# Reading a Charged Strand: Replacements in a Minibinder Against a zf-TFIIB Domain Protein

The surface covered by this binder is a strand rich in arginine, flanked by an acidic helix end and a loop. It belongs to a zf-TFIIB domain-containing protein from Enterobacteriaceae, and the sequence shown may be one domain of it. The binder is a minibinder of 67 residues, with three strands and a helix.

Target sequence: MNEETKAHLHSQLVKLGDMIGDGLHLEPGGKWISSEYRKIARALGYSAPRKSHKRNPEGIKEIDRLMAQRVAEEECPSCKALLLEQTRSGSMTAACTRCGGRYKLLRRARVAAK

Starting binder sequence: GPPEEEEFVLSSHWDPRTRELTLIVRRRGDPPRELVLRIRAESPAEARALEREAYNNFPELAQALLQ

Here is the predicted structure of the unmutated complex.
Amino acid sequence: MNEETKAHLHSQLVKLGDMIGDGLHLEPGGKWISSEYRKIARALGYSAPRKSHKRNPEGIKEIDRLMAQRVAEEECPSCKALLLEQTRSGSMTAACTRCGGRYKLLRRARVAAK
Amino acid sequence: GPPEEEEFVLSSHWDPRTRELTLIVRRRGDPPRELVLRIRAESPAEARALEREAYNNFPELAQALLQ
Repeated sequence: MNEETKAHLHSQLVKLGDMIGDGLHLEPGGKWISSEYRKIARALGYSAPRKSHKRNPEGIKEIDRLMAQRVAEEECPSCKALLLEQTRSGSMTAACTRCGGRYKLLRRARVAAK
Repeated sequence: GPPEEEEFVLSSHWDPRTRELTLIVRRRGDPPRELVLRIRAESPAEARALEREAYNNFPELAQALLQ
């Protein structure tokens, strides 16, 4: 398998994994997401872990609220532009509209200055 | 007086071609500071586990960067 094909499959695996982490495979008509993930993981030589994880609507709304605040305040880690946008409802991933970089916005912390 | 707290943010990106997880710790402010950690993660599952570990330990990481 050539490197271009591997890179394409890895990109698809990340997208499908994000959808599974967001619980989309549990929505009506979403079973194909889990099936494709396992197929691609197997083609790349990985054991595909089972994800049986439901996202409730209140949790999705809270993520969307927090991400709206985060993307309004945070610069792209690569190009430093204030141009991040949440990639989809329920996702902690943002994409920069200038450079196309994709980043999970994992956490904030406030720490006492010394 | 000056603010007593500084805000840090944690973000990540996993590159499936290089199998490298990039963790970015950034202190907001002027001048901004950042630490970039590059860690090998052979699979999406391993990358997620490393991200979870960084999430859980982030206050300690941010405190260390103030030093």

On the target, the strand residues run from G101 to A112 and include K104, L105, L106, R107, R108 and R110. Nearby lie the acidic E73, E74 and E75, then P77 and K80. The binder's strand 1 pairs with the target strand through backbone hydrogen bonds, and its helix rests on the same strand. Strand 2 reaches towards the acidic residues and P77.

Both the structures and the effects described here were computed by a prediction model; no binding was ever measured, so whether any design truly binds is unknown. Each design was compared with the parent sequence, the best found up to that point.

## E5→L with F58→Y

This design placed L at E5, in the binder's strand 1, and Y at F58, in its helix; the pair was predicted to be severely harmful. E5 had packed on the target's R110 and V111, and F58 on R107, R108 and A109. The model could not place the altered binder with confidence, so no new contacts can be read. Losing a negative charge beside R110 may have hurt, but the two effects cannot be separated. The parent sequence stayed as it was.

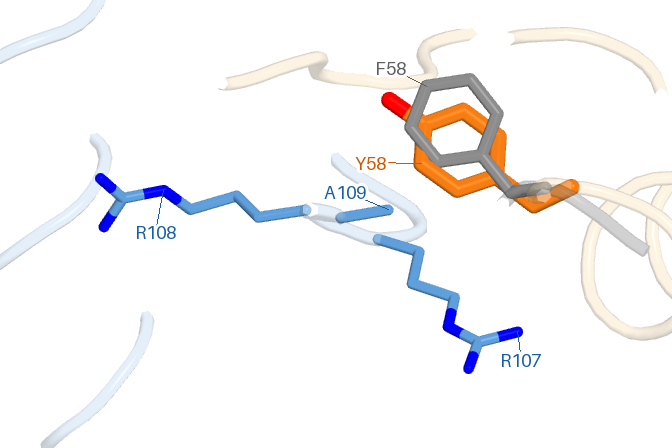
F58→Y, with the old side chain in gray, the new one in orange, and the target's R107, R108 and A109 in blue. In every panel, a dashed line is a polar contact in that particular model; the description keeps to bonds found in a majority of the models.

## I24→K

A lysine replaced I24 in the binder's strand 2, and the prediction was severe harm. The isoleucine had packed on the target's P77 and Y103. With lysine there, the model settled on no trustworthy arrangement of the two proteins. A likely reason is that a charged side chain is a poor substitute for an oily one against proline and an aromatic ring. This replacement stood alone, so the predicted harm belongs to it. It was not kept.

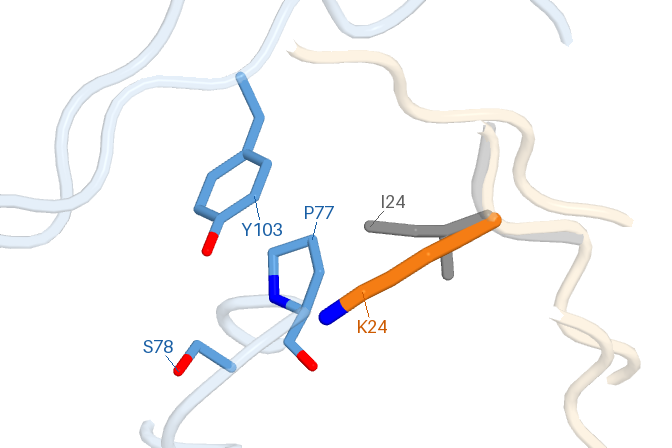
I24→K laid onto the earlier design's pose, near the target's P77, S78 and Y103.

## E5→G with E51→R

Here E5 in strand 1 became G, and E51 in the binder's helix became R. Together they were predicted to be severely harmful. E5 had packed on the target's R110 and V111; E51 had packed on K104 and L106 and formed a salt bridge with K104. The complex could no longer be modelled reliably. Arginine at position 51 would probably repel K104 where glutamate had attracted it, though the glycine may have contributed too. The parent sequence was unchanged.

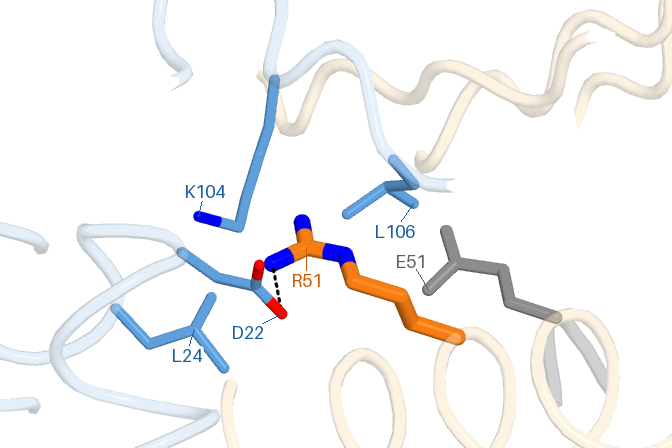
E51→R, with the target's D22, L24, K104 and L106.

## L10→V with E34→Q

With V at L10 in strand 1 and Q at E34 in strand 3, the design was predicted to be severely harmful. L10 had packed on the target's L106 and R107 while its backbone bonded to theirs, and E34 had made a salt bridge with K80. No dependable pose emerged. Valine is smaller than leucine, and glutamine has no charge to offer K80, so either change could plausibly have weakened the interface. Neither was carried forward.

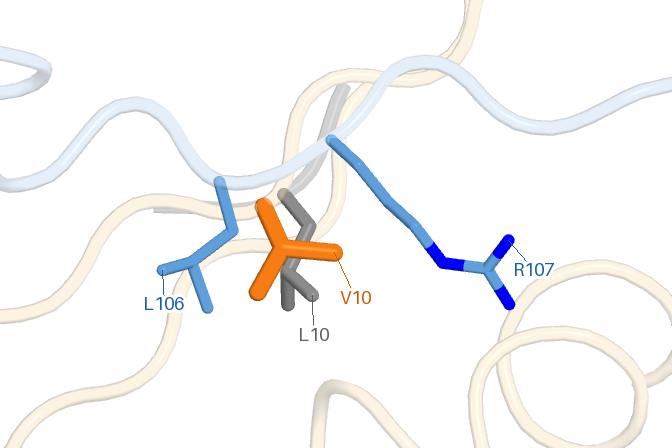
L10→V, with the target's L106 and R107.

## L10→E with L66→A

This design put E at L10, in strand 1, and A at L66, near the end of the binder's helix, and was predicted to be severely harmful. L10 had packed on the target's L106 and R107, and L66 on V111. The model found no placement it could support. Glutamate might have attracted R107, but its charge probably suited L106 badly. The share due to alanine remains unknown. The parent sequence stood.

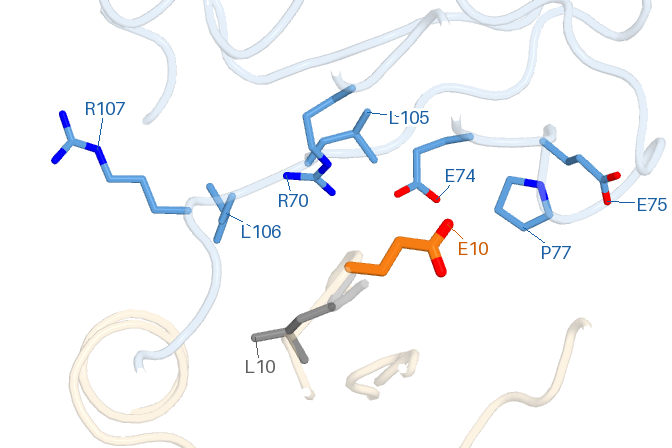
L10→E, with the target's R70, E74, E75, P77, L105, L106 and R107.

## R26→F with S43→Q

F replaced R26 in strand 2 and Q replaced S43 in a loop of the binder, a combination predicted to be severely harmful. R26 had made a salt bridge with the target's E75 while packing on K80, whose like charge lay close by. S43 had no steady contact with the target. The altered complex was too uncertain to interpret. Phenylalanine cannot pair with the charge of E75, which may explain the harm, although glutamine was not tested separately. Both were dropped.

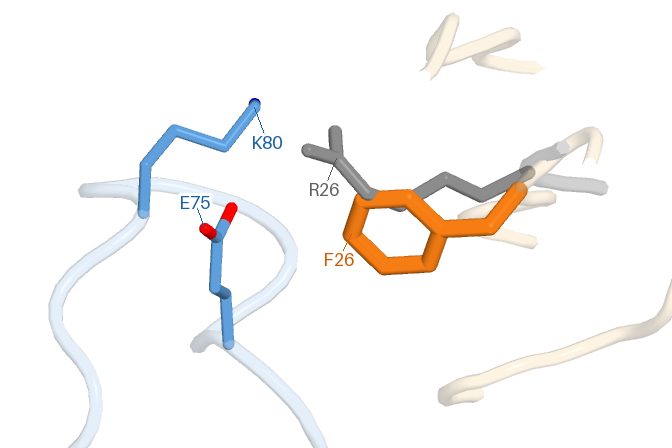
R26→F laid onto the earlier design's pose, near the target's E75 and K80.

## E6→L with E7→F

Two neighbouring glutamates of strand 1 were replaced, E6 with L and E7 with F, and the result was predicted to be severely harmful. E6 had packed on the target's A113 and paired with V111 through its backbone. E7 had formed a salt bridge with R108 and packed on R110, despite lying near the like-charged E73. The prediction gave no credible docking. Removing negative charge beside an arginine-rich strand is a plausible cause, but the two replacements were not separated. The parent sequence remained.

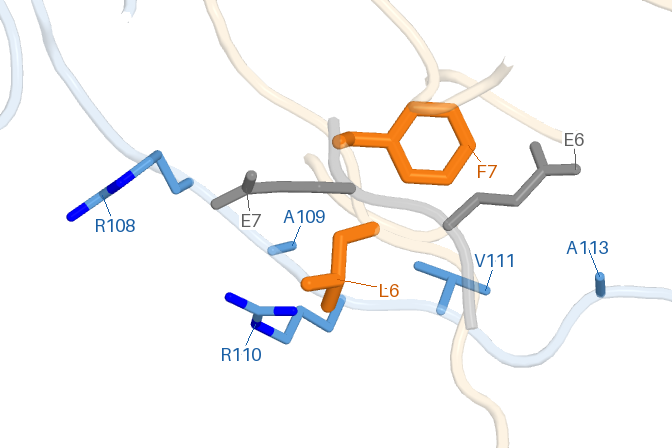
E6→L and E7→F laid onto the earlier design's pose, near the target's R108, A109, R110, V111 and A113.

## S11→M with H13→R

In strand 1, M replaced S11 and R replaced H13, and the pair was predicted to be clearly helpful. S11 had packed only on the target's L105; M11 packed on E74, P77 and L105. H13 had packed on Y103 and made a side-chain hydrogen bond to the backbone of R102; R13 kept only the packing here. Elsewhere, the binder's R26 and R28 gained salt bridges with E74. Methionine's longer, oily side chain probably covered more surface than serine's, though the credit is shared. Both replacements entered the parent sequence.

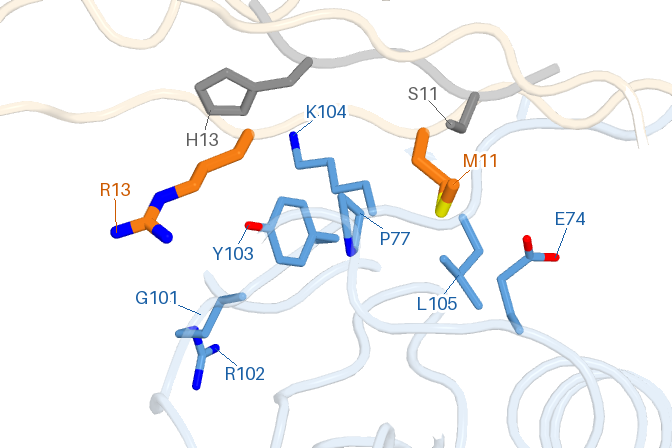
S11→M and H13→R, with the target's E74, P77, G101, R102, Y103, K104 and L105.

## L66→Q

Q replaced L66 near the end of the binder's helix, and this was predicted to be clearly helpful. The leucine had packed on the target's V111. Glutamine kept that contact and added a side-chain hydrogen bond to the backbone of A112, while the binder's L10 gained packing on R107. A side chain with a polar group may simply suit this position better than a purely oily one. The replacement stood alone and joined the parent sequence.

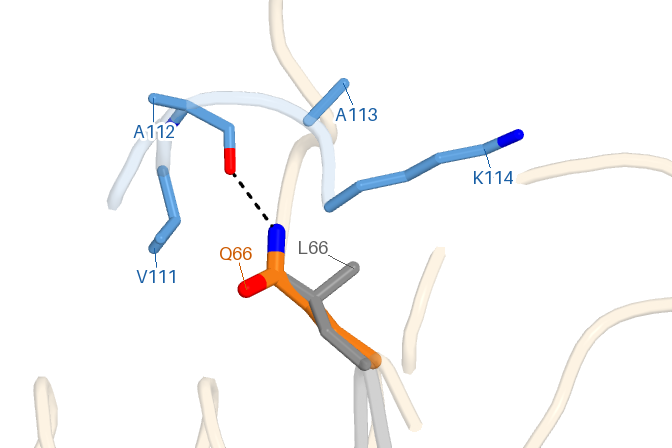
L66→Q, with the target's V111, A112, A113 and K114.

## R28→Y with G29→T

In the loop after strand 2, Y replaced R28 and T replaced G29, and together they were predicted to be clearly helpful. R28 had packed on the target's E73, bonded to its backbone, and made a salt bridge with E74. Y28 instead made a hydrogen bond to E75. Neither G29 nor T29 held a steady contact. The binder's R26 moved its salt bridge from E74 to E75, while E7 now lay close to the like-charged E73 and E74. This mix of gains and losses does not clearly explain the improvement. Both replacements were kept.

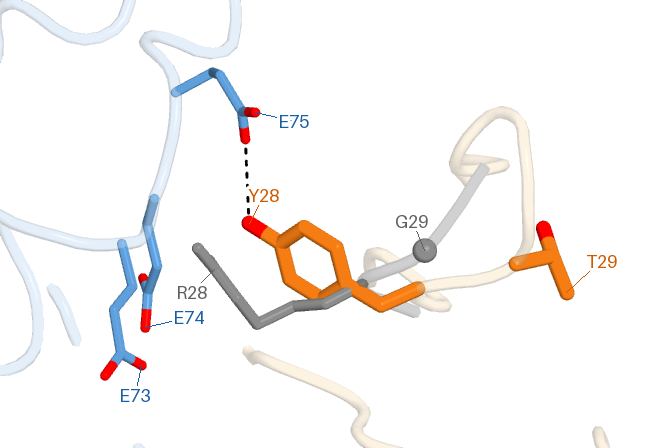
R28→Y and G29→T, with the old binder laid onto the new pose and the target's E73, E74 and E75.

## M11→L with R13→K

This design changed M11 to L and R13 to K, both in strand 1, and was predicted to be harmful. M11 had packed on the target's E74, P77 and L105; L11 lost E74. R13 had packed on Y103 and bonded through its side chain to the backbone of R102; K13 kept only the packing. The binder's Q66 gained a bond to the backbone of V111, evidently without compensating. Reduced contact at both positions is the likeliest reason, and their shares are unknown. The parent sequence kept M11 and R13.

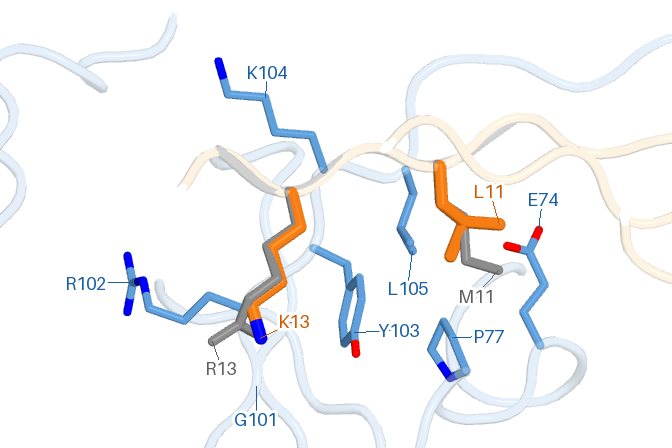
M11→L and R13→K, with the old binder laid onto the new pose and the target's E74, P77, G101, R102, Y103, K104 and L105.

## Y28→L with E34→W

L at Y28 in the loop and W at E34 in strand 3 were together predicted to be severely harmful. Y28 had made a hydrogen bond to the target's E75, and L28 made no steady contact. E34 had formed a salt bridge with K80; W34 packed on E75, P77 and K80 instead. The whole pose shifted, and the binder's R26 lost its bond to the backbone of E75. Trading polar and charged partners for oily side chains probably suited this charged corner poorly. Neither was adopted.

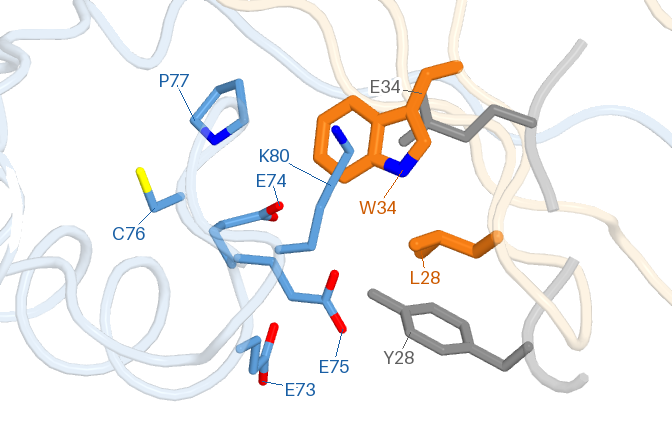
Y28→L and E34→W, with the target's E73, E74, E75, C76, P77 and K80.

## L10→A with P44→L

A replaced L10 in strand 1 and L replaced P44 in the binder's helix; severe harm was predicted. L10 had packed on the target's L106 and R107, whereas P44 had only a marginal contact with Y37. No arrangement could be modelled with confidence. Alanine is much smaller than leucine, so lost packing is a reasonable suspicion, though the paired replacement leaves it unproven. The parent sequence was retained.

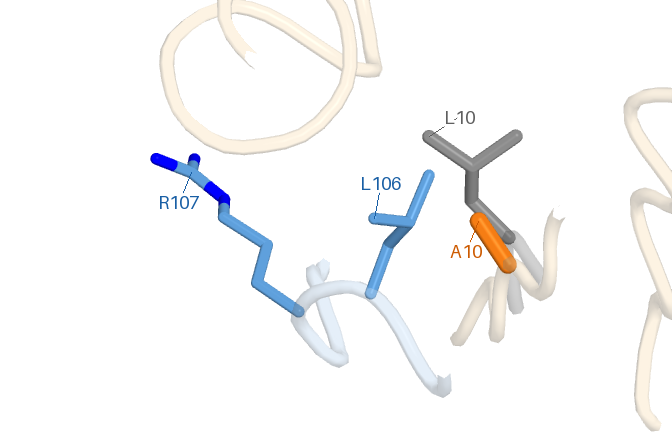
L10→A, with the target's L106 and R107.

## V9→T

T replaced V9 in strand 1, and this single replacement was predicted to be harmful. V9 had packed on the target's E74 and R108. Threonine gained a hydrogen bond to E74 and still packed on it, but lost R108. Around it, the binder's R26 exchanged its salt bridge with E75 for one with E74, and Y28 lost its bond to E75. The lost packing probably outweighed the new polar contact. V9 stayed.

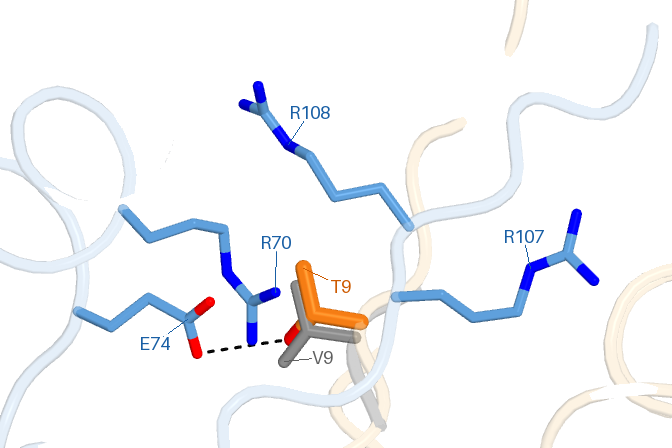
V9→T, with the target's R70, E74, R107 and R108.

## Q66→Y

Y replaced Q66 near the end of the helix, and the change was predicted to be harmless, neither better nor worse. Q66 had packed on the target's V111 and bonded to the backbone of A112; Y66 held no steady contact. Meanwhile the binder's E5 gained a salt bridge and a backbone hydrogen bond with R110, while E7 lost its salt bridge to that arginine. These shifts may have balanced out. With no improvement, Q66 stayed.

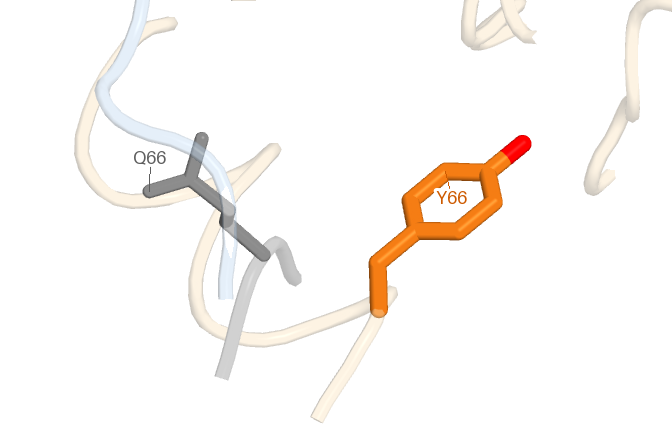
Q66→Y, with the old binder laid onto the new pose and no target residue close enough to be drawn.

## P59→D

D replaced P59 in the binder's helix, with a prediction of no real effect: a harmless change. P59 had packed on the target's R107, and D59 made a salt bridge with the same residue. The binder's R52 also gained packing on the target's W32. An acidic side chain suits an arginine partner, which may be why the loss of proline was tolerated. P59 remained in the parent sequence.

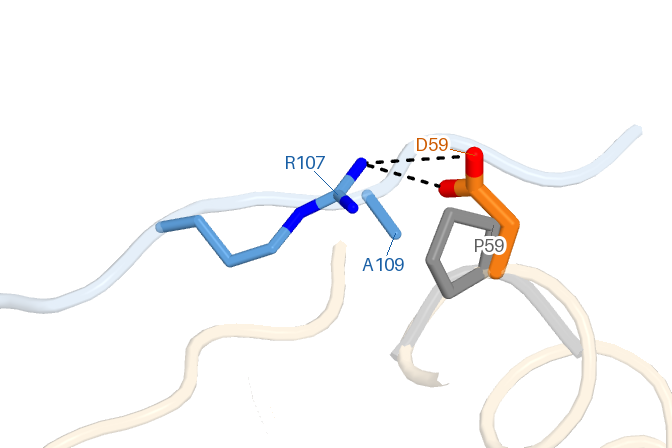
P59→D, with the old binder laid onto the new pose and the target's R107 and A109.

## L10→Y with P44→N

Y at L10 in strand 1, joined by N at P44 in the helix, was predicted to be severely harmful. L10's packing on the target's L106 and R107 was again at stake, while P44 had little more than a glancing contact with Y37. The model offered no reliable pose. Tyrosine is bulkier than leucine and carries a polar group, so it may not have fitted, but the pair was not split. Neither was kept.

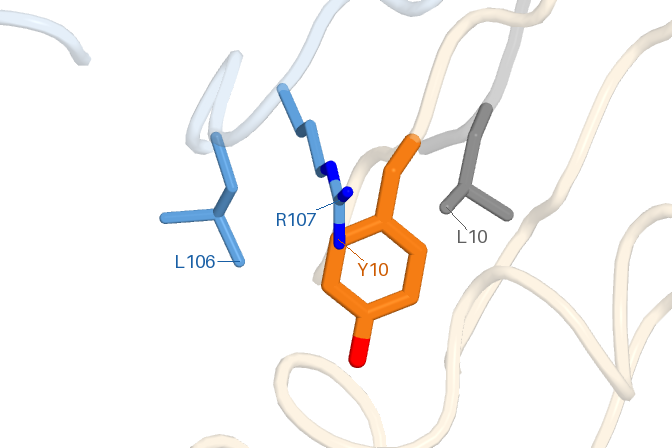
L10→Y, with the target's L106 and R107.

## V9→T with Y55→E

This design combined T at V9 in strand 1 with E at Y55 in the helix and was predicted to be harmful. T9 packed on the target's R70 and E74 and bonded to E74, but lost V9's contact with R108. E55 kept Y55's packing on L106 and R107 and its backbone bond to R107, and added a salt bridge with K15. Since V9→T alone was also predicted to be harmful, it may account for the result; the effect of Y55→E is unresolved. The parent sequence held.

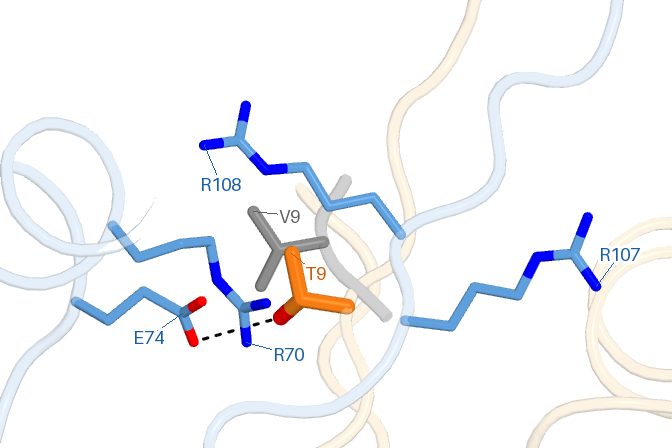
V9→T, with the target's R70, E74, R107 and R108.

## F8→Y

Y replaced F8 in strand 1, and severe harm was predicted. The new side chain still packed on the target's V111, and the backbone pairing with A109 survived. Yet the pose shifted, and the binder's R26 and Y28 lost their contacts with E75. The contacts at position 8 do not explain so large an effect; tyrosine's added polar group may have been unwelcome in oily surroundings. F8 was retained.

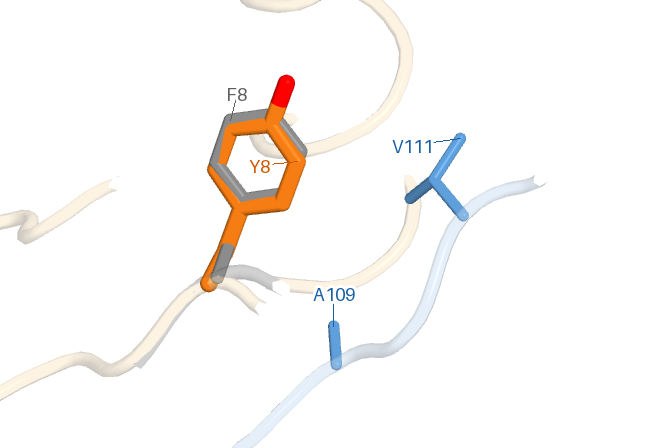
F8→Y, with the target's A109 and V111.

## The best design and what this target wants

The overall best was the design that introduced Y28 and T29, which also carried M11, R13 and Q66. It was predicted to be far better than the starting binder, with a confidently modelled interface.

Final binder sequence: GPPEEEEFVLMSRWDPRTRELTLIVRRYTDPPRELVLRIRAESPAEARALEREAYNNFPELAQALQQ

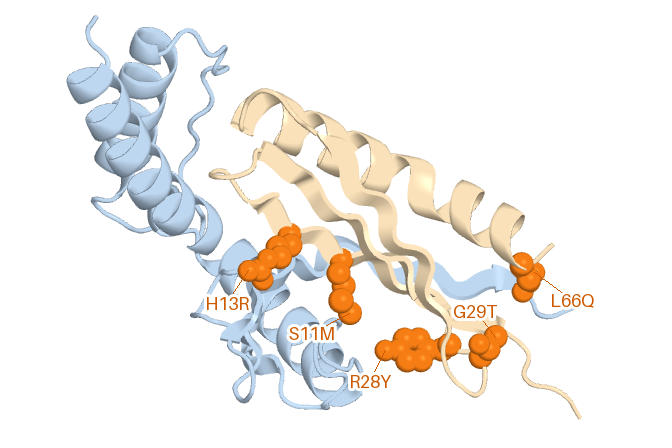
The whole final complex, with the target in pale blue, the binder in pale orange, and the side chains that differ from the start as orange spheres.

The predictions favor a binder strand that pairs along the target's arginine-rich strand and keeps oily side chains at key points. F8 and I24 have the clearest support, because single replacements there were predicted to be severely harmful. V9 is favored over threonine. At L10, valine, glutamate, alanine and tyrosine all came with severe predicted harm, but always beside another replacement, so the case for leucine is strong without being isolated.

At position 11, the predictions favor a long, oily methionine against P77 and L105, and at position 13 an arginine beside Y103. Both were only ever tested together.

Charge should complement the target. Glutamates at positions 5, 6, 7, 34 and 51 lie near a largely basic surface, while R26 faces the acidic E75. Replacing them was costly in the predictions, although every such test included a second change. At position 28, tyrosine is favored for its hydrogen bond to E75, again with some doubt.

The helix offers more freedom. Position 59 accepted proline or aspartate, and position 66 accepted glutamine or tyrosine, with glutamine favored over leucine. What the predictions advise against is lysine on the oily patch at P77 and Y103, a polar group at position 8, and loss of the charges that match the target's own.